A Helical Minibinder Against a VOC Domain-Containing Protein

The starting design is a 77-residue minibinder that lays its third and fourth helices against the loops and strands of its target, a VOC domain-containing protein. All structures and binding outcomes described here are computed predictions rather than measurements.

Target sequence: MTVTLNHTIVPAADHREAARFFASVMGLEELPPAGRNGHFAPVRVNDTLTLDFMTVTDPEGHHLAFDVDPATFDAILSRIRTAGIPYGNDPTRPDNSRTDHPLCPRGLFFQDETGNLYEVMSPA

Starting design: MSERLKEIIEKINKALMELNQSEIIKLIKEGNLTKEEAKIVDEAIFNFIKKHRGDEKFKNSTSMKFEIGKVLKKIIQ

Predicted structure:
């Protein structure tokens, strides 16, 4: 018997923009609009998990943490640097351009305009 | 470091060992911290987390620091 998280909502000021930003940085697939009235902008994280970005009034940013392999980390970091997106090694300093993460060999934090904090952790 | 700030950091470290986020936030809000003192507190929390790398108890501690950081940022910025 297994229990897996199938989907969850991520709050956004503008769900399409937030989904596009997150998917482009992470190298993930945006899916077609979903939900009863098409009010979700979904991003497929893996075989079993979808994030549903949803526009809400006065959103408060959430914190999401992802384990990635070293090659995926390199690709994410390259895209972040190329796009000029602030990143850092500390949830309160996500703009110091460091990757020496406190919990793992390499990691980074970056934020969207909503204030969602995305953490990416690599074992090497 | 002032004796007052030292005492605040000691209380924060004790609260970190207990994963007591609300106590840490309370200590920061009541501490009348200057911008520079808040930066020292921020660094102390980061160093605590790094010191406990590999301890399962603290594997989600960056989430706790994110919430604490919302309070610290108001002082630092």
């Amino acid at each position: 018997m297994t229990v897996t998280l199938n989907h969850t909502i991520v709050p956004a000021a503008d769900h399409r923009e937030a989904a596009r930003f997150f998917a482009s940085v992470m190298g993930l697939e945006e899916l077609p609009p979903a939900g009863r009235n098409g009010h979700f902008a979904p991003v497929r994280v893996n075989d079993t998990l979808t994030l549903d970005f949803m526009t809400v009034t006065d959103p408060e940013g959430h914190h999401l943490a992802f384990d990635v392999d070293p090659a995926t980390f390199d690709a994410i970091l390259s895209r972040i640097r190329t796009a000029g997106i602030p990143y850092g090694n500390d949830p309160t300093r996500p703009d110091n351009s460091r990757t020496d993460h406190p919990l793992c060999p390499r990691g980074l934090f970056f934020q969207d305009e909503t204030g969602n904090l995305y953490e990416v952790m690599s074992p090497a | 470091m002032s004796e007052r700030l030292k005492e605040i950091i000691e209380k924060i470290n004790k609260a970190l060992m207990e994963l007591n986020q609300s106590e840490i936030i309370k200590l920061i809000k009541e501490g009348n911290l200057t911008k520079e003192e808040a930066k020292i507190v921020d660094e102390a929390i980061f160093n605590f987390i790094k010191k406990h790398r590999g301890d399962e108890k603290f594997k989600n501690s960056t989430s706790m620091k994110f919430e604490i950081g919302k309070v610290l940022k108001k002082i630092i910025q």

On helix 3, binder F46, I49 and K50 gather around target P102, while binder D42 and E43 form salt bridges with target R93. On helix 4, binder K65 pairs with target D90, and binder T62, S63 and F66 meet the target's strands. Each candidate is made from, and compared with, the best design so far, called the parent sequence.

The first candidate combines K65->S and K70->T. Binder K65 pairs with target D90, rests on P91 and hydrogen-bonds to T92, while binder K70 pairs with target E60. If these mutations are introduced, predicted binding weakens sharply. No reliable pose emerges. Losing the salt bridges is a plausible cause, though the two effects cannot be separated.

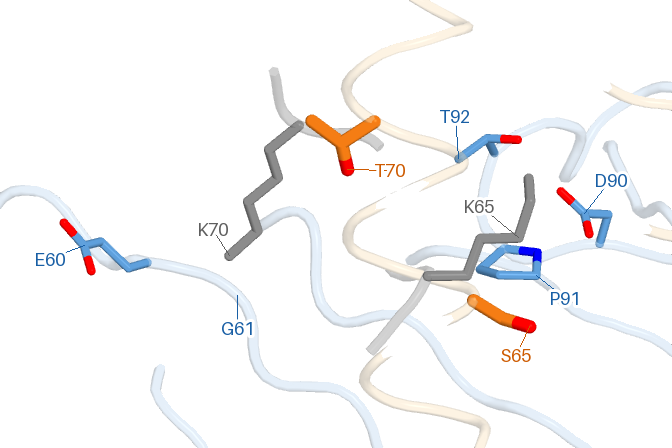
K65->S and K70->T near target E60, D90, P91 and T92, with old side chains in gray, new ones in orange and target residues in blue. Only one of the repeated predictions is pictured each time, with dashes for its possible hydrogen bonds; a bond that most other predictions lack is treated as absent in the text.

S63->G removes the binder hydroxyl that hydrogen-bonds to target H63. With it, the binder is predicted to hold the target far less firmly. Its placement becomes uncertain, perhaps because glycine both forfeits that bond and loosens helix 4.

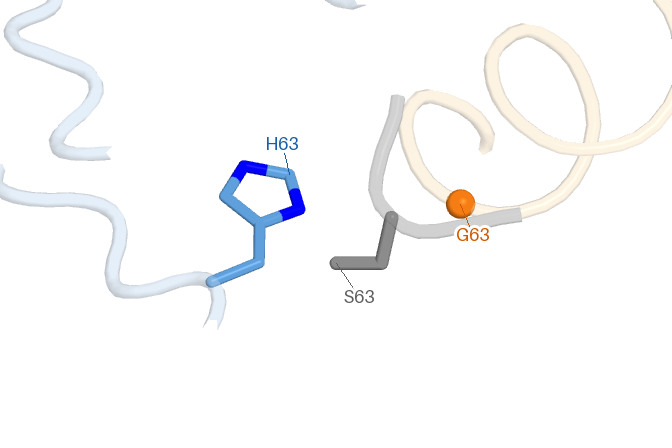
S63->G beside target H63.

F66->L replaces the binder ring lying against target H63 and L117. As long as it is included, the binder is expected to underperform the parent sequence by a wide margin. No bound arrangement can be trusted; leucine, although hydrophobic, may be too short to cover this patch.

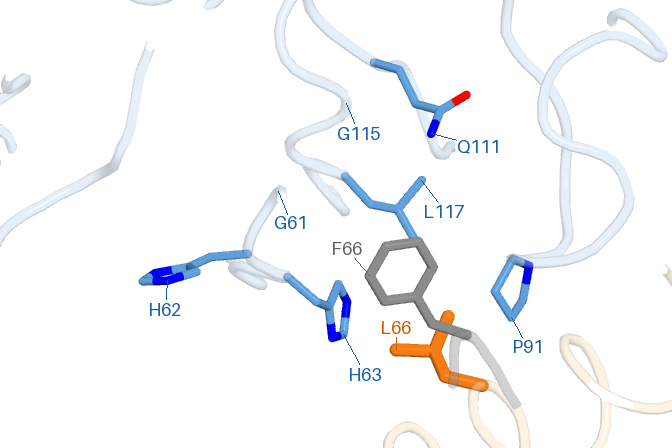
F66->L near target H62, H63, P91 and L117.

K50->L alters a binder lysine that leans on target P102. Relative to the parent sequence, this candidate probably binds far worse. The complex is too uncertain to show why, though a branched side chain may fit the proline less well than a flexible one.

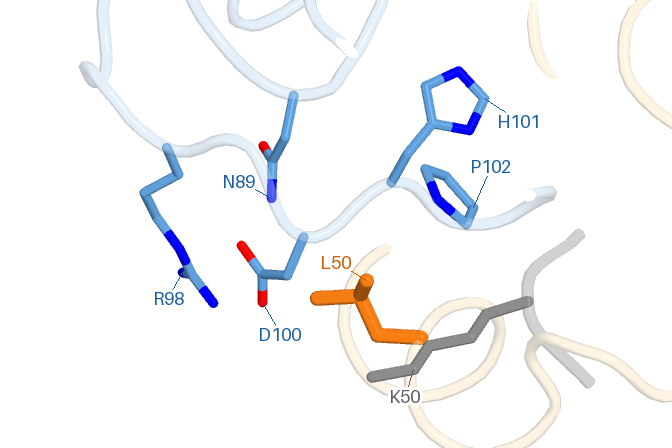
K50->L near target D100, H101 and P102.

K65->Y and K73->R change the binder lysine paired with target D90 and another that touches target T92. With both, the binder likely ranks far below the parent sequence in predicted binding. It finds no convincing pose. Tyrosine cannot supply the charge that D90 attracts, although the arginine may share responsibility.

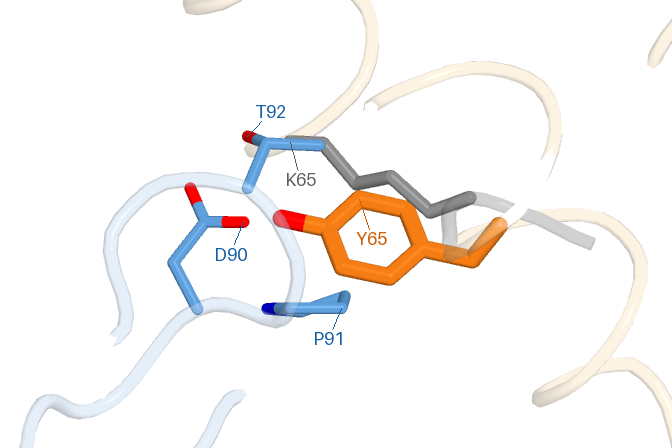
K65->Y, laid onto the earlier design's pose, near target D90, P91 and T92.

F66->R and K73->I replace the binder's ring against target H63 and L117 and its lysine against target T92. If they are introduced, modelled binding weakens. Binder R66 keeps the ring's partners, reaches target P91 and hydrogen-bonds to the backbone of G61 and G115. Binder I73 still touches target T92, and binder K65 settles against target D90. Partly burying a charge at position 66 may cost more than the new bonds repay, but neither mutation is tested alone.

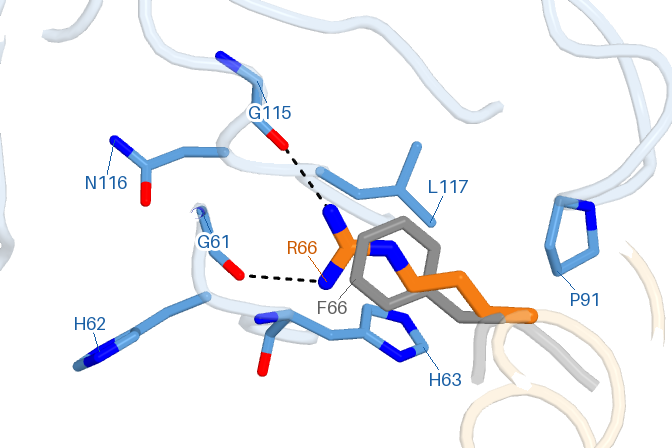
F66->R among target G61, H63, P91, G115 and L117.

F46->N exchanges the binder ring spanning target N89, D90 and P102 for a small amide. With it, the binder is expected to grip the target much less firmly. No dependable pose results, suggesting that a broad nonpolar surface is needed to join these two target loops.

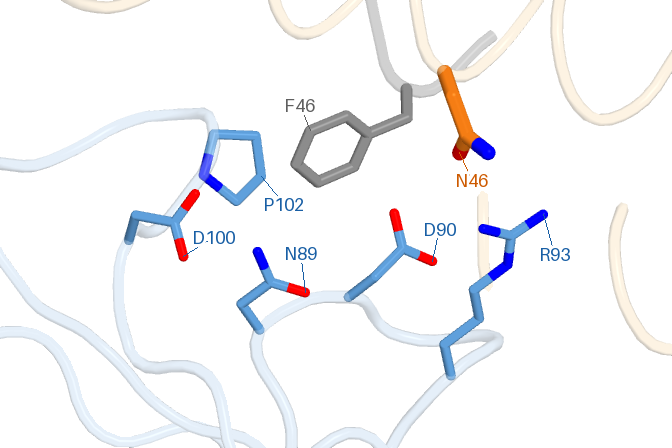
F46->N near target N89, D90 and P102.

E43->D and R53->K both preserve charge. Binder E43 pairs with target R93, while binder R53 hydrogen-bonds to the backbone of target H101 and P102 and lies against L103 and C104. Relative to the parent sequence, the pair is predicted to bind better, and both mutations are carried forward. Binder D43 keeps the salt bridge, K53 retains only target L103, and binder K73 leaves target T92. These sparser contacts do not explain the gain, and neither mutation can be credited alone.

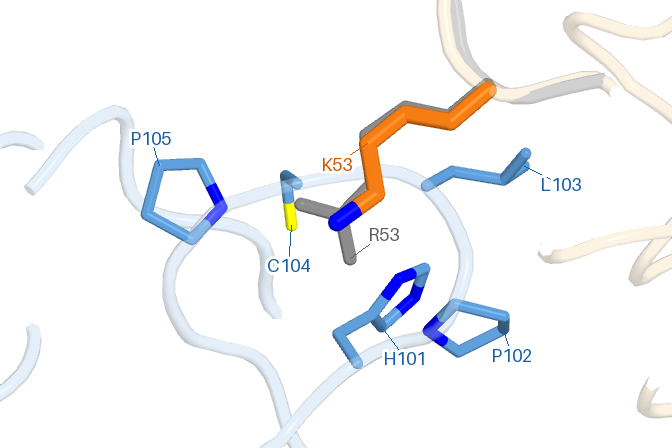
R53->K beside target H101, P102, L103 and C104.

K53->R restores arginine where the binder's lysine touches target L103, while K65->H replaces its link to target D90, P91 and T92. With these mutations, predicted binding falls far below that of the parent sequence. Binder R53 recovers its earlier contacts and D42 presses against target T92. Binder H65 touches target P91 and T92 but makes neither the salt bridge nor the hydrogen bond. Histidine's mostly neutral ring is a likely cause, though the reversion may contribute.

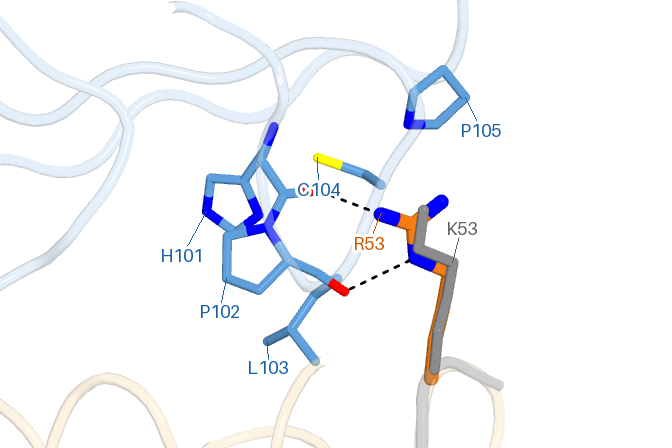
K53->R beside target H101, P102, L103 and C104.

D43->Y replaces a binder carboxylate paired with target R93. If it is introduced, binding is predicted to weaken greatly. The binder has no well-defined placement, consistent with R93 preferring a compact, acidic partner.

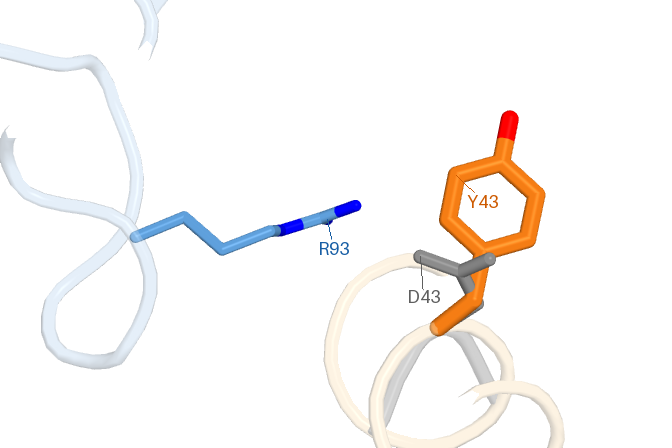
D43->Y, laid onto the earlier design's pose, beside target R93.

F66->W enlarges the binder ring resting on target H63 and L117. With it, the modelled binder holds the target more firmly, and the mutation joins the parent sequence. Tryptophan keeps both partners and adds target H62 and P91. Binder K53 also reaches target P102, and binder K65 nestles against target D90. The broader ring probably fills this patch more fully without bringing arginine's charge.

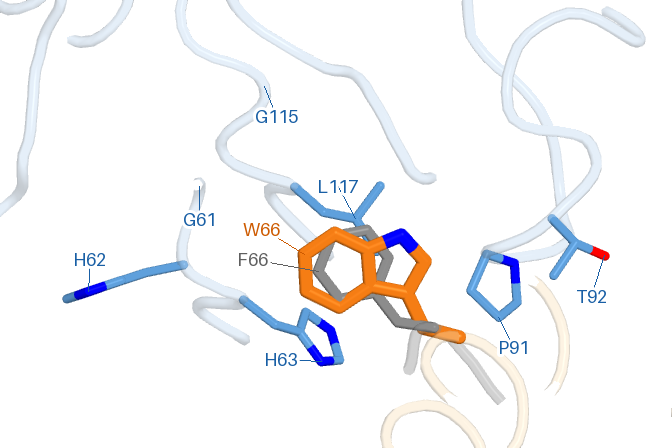
F66->W among target H62, H63, P91 and L117.

K65->N shortens and neutralizes the binder side chain engaging target D90, P91 and T92. As long as it is present, the binder is predicted to trail the parent sequence badly. Asparagine hydrogen-bonds to D90 and touches P91, but loses the salt bridge and the bond to T92. This single mutation suggests that lysine's charge and reach matter.

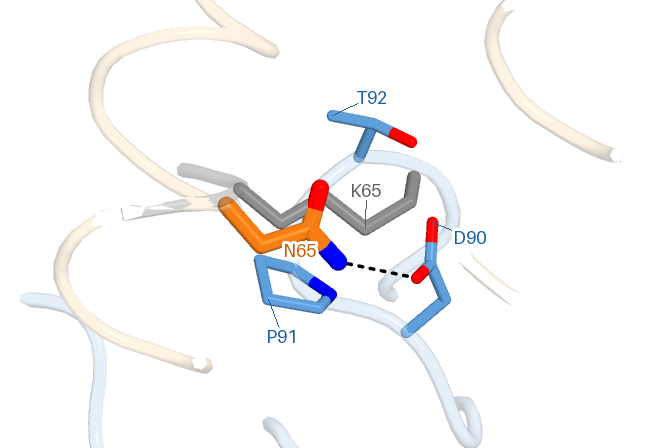
K65->N near target D90, P91 and T92.

G69->Y adds a large ring where the binder's glycine only grazes target T92. Relative to the parent sequence, it probably binds much worse. No credible pose is found, perhaps because helix 4 lies too close to the target loop to admit a ring.

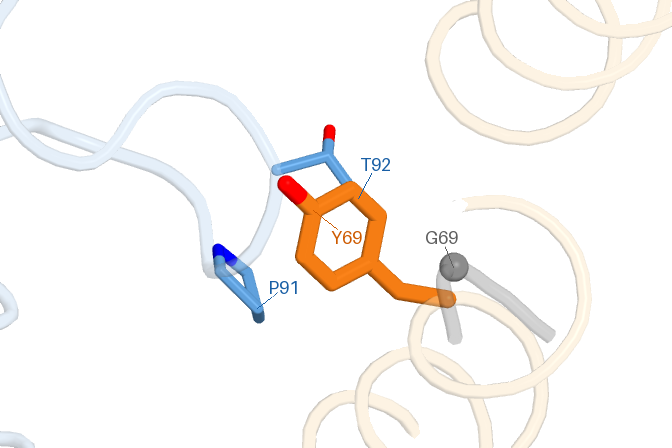
G69->Y near target P91 and T92.

S22->A changes a binder helix 2 residue with no lasting target contact, and F58->M changes a binder loop residue that brushes target L103. With both, the candidate likely ranks far below the parent sequence in computed binding. Neither new residue engages the target further. Binder D42 and K73 now lean on target T92, while binder K65 loses its close packing with target D90. The contacts offer no clear explanation, though the binder's own fold may be affected.

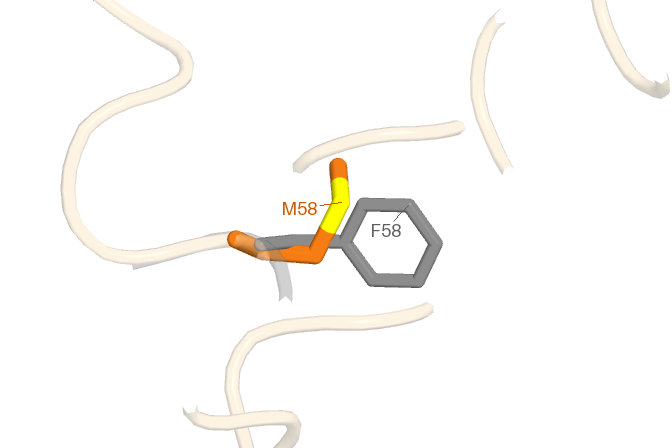
F58->M, with no target residue close enough to be drawn.

E10->K reverses a charge on binder helix 1 that has no steady target partner, and K59->R alters a binder residue skimming target L103. If both are introduced, predicted binding weakens. The new residues remain just as peripheral, while binder K53 loses target P102. Any cause is probably indirect.

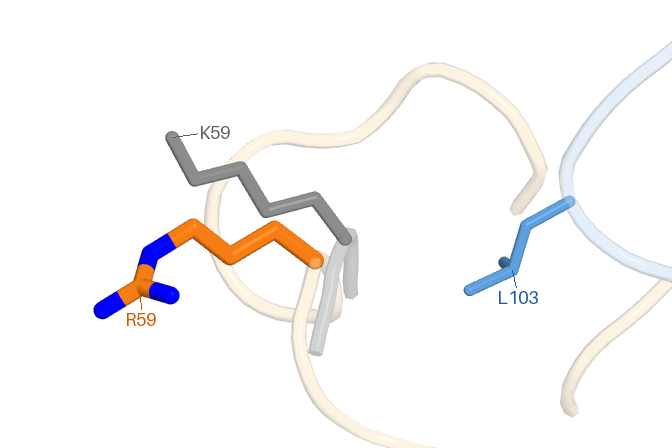
K59->R near target L103.

I45->M changes a binder helix 3 residue that makes no consistent target contact. With it, the binder is predicted to hold the target about as firmly, and the parent sequence is retained. Methionine likewise stays out of the interface, which may explain the tolerance, although binder K53 and K65 lose their packing against target P102 and D90, respectively.

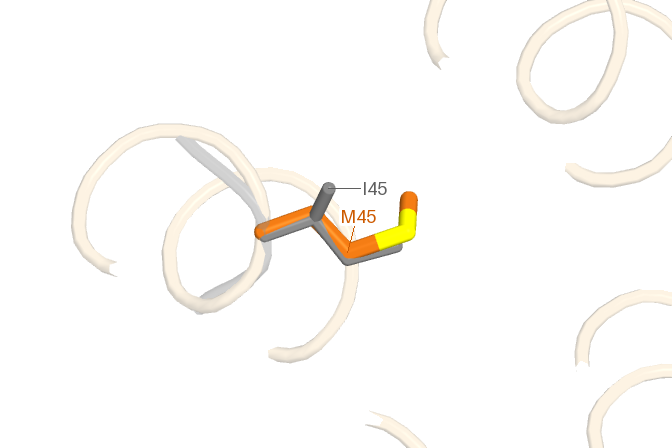
I45->M, with no target residue close enough to be drawn.

The best design overall carries E43->D, R53->K and F66->W. It is predicted to bind far better than the starting design, through a confidently modelled interface.

Final design: MSERLKEIIEKINKALMELNQSEIIKLIKEGNLTKEEAKIVDDAIFNFIKKHKGDEKFKNSTSMKWEIGKVLKKIIQ

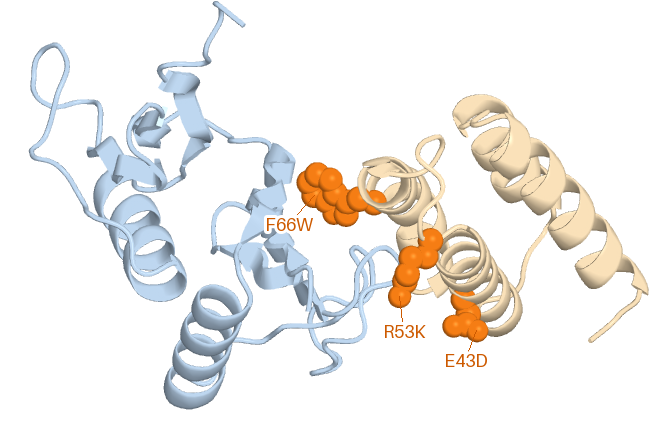
The whole final complex, with the target in pale blue, the binder in pale orange and the side chains that differ from the start as orange spheres.

Against this target, the predictions favor a broad, uncharged aromatic at binder position 66, with tryptophan covering target H62, H63, P91 and L117. They favor complementary charges beside it: binder K65 for target D90, and an acid at binder position 43 for target R93. Binder F46, I49, K50 and K53 supply packing around target P102 and L103, although K53 is favored only as tested alongside D43. The small hydroxyl side chains of binder T62 and S63 hydrogen-bond to target E119 and H63. The predictions disfavor neutralizing binder positions 43 or 65, shrinking the rings at 46 or 66, and placing leucine at 50, glycine at 63 or a bulky ring at 69. Even positions with little target contact cannot be assumed free to change.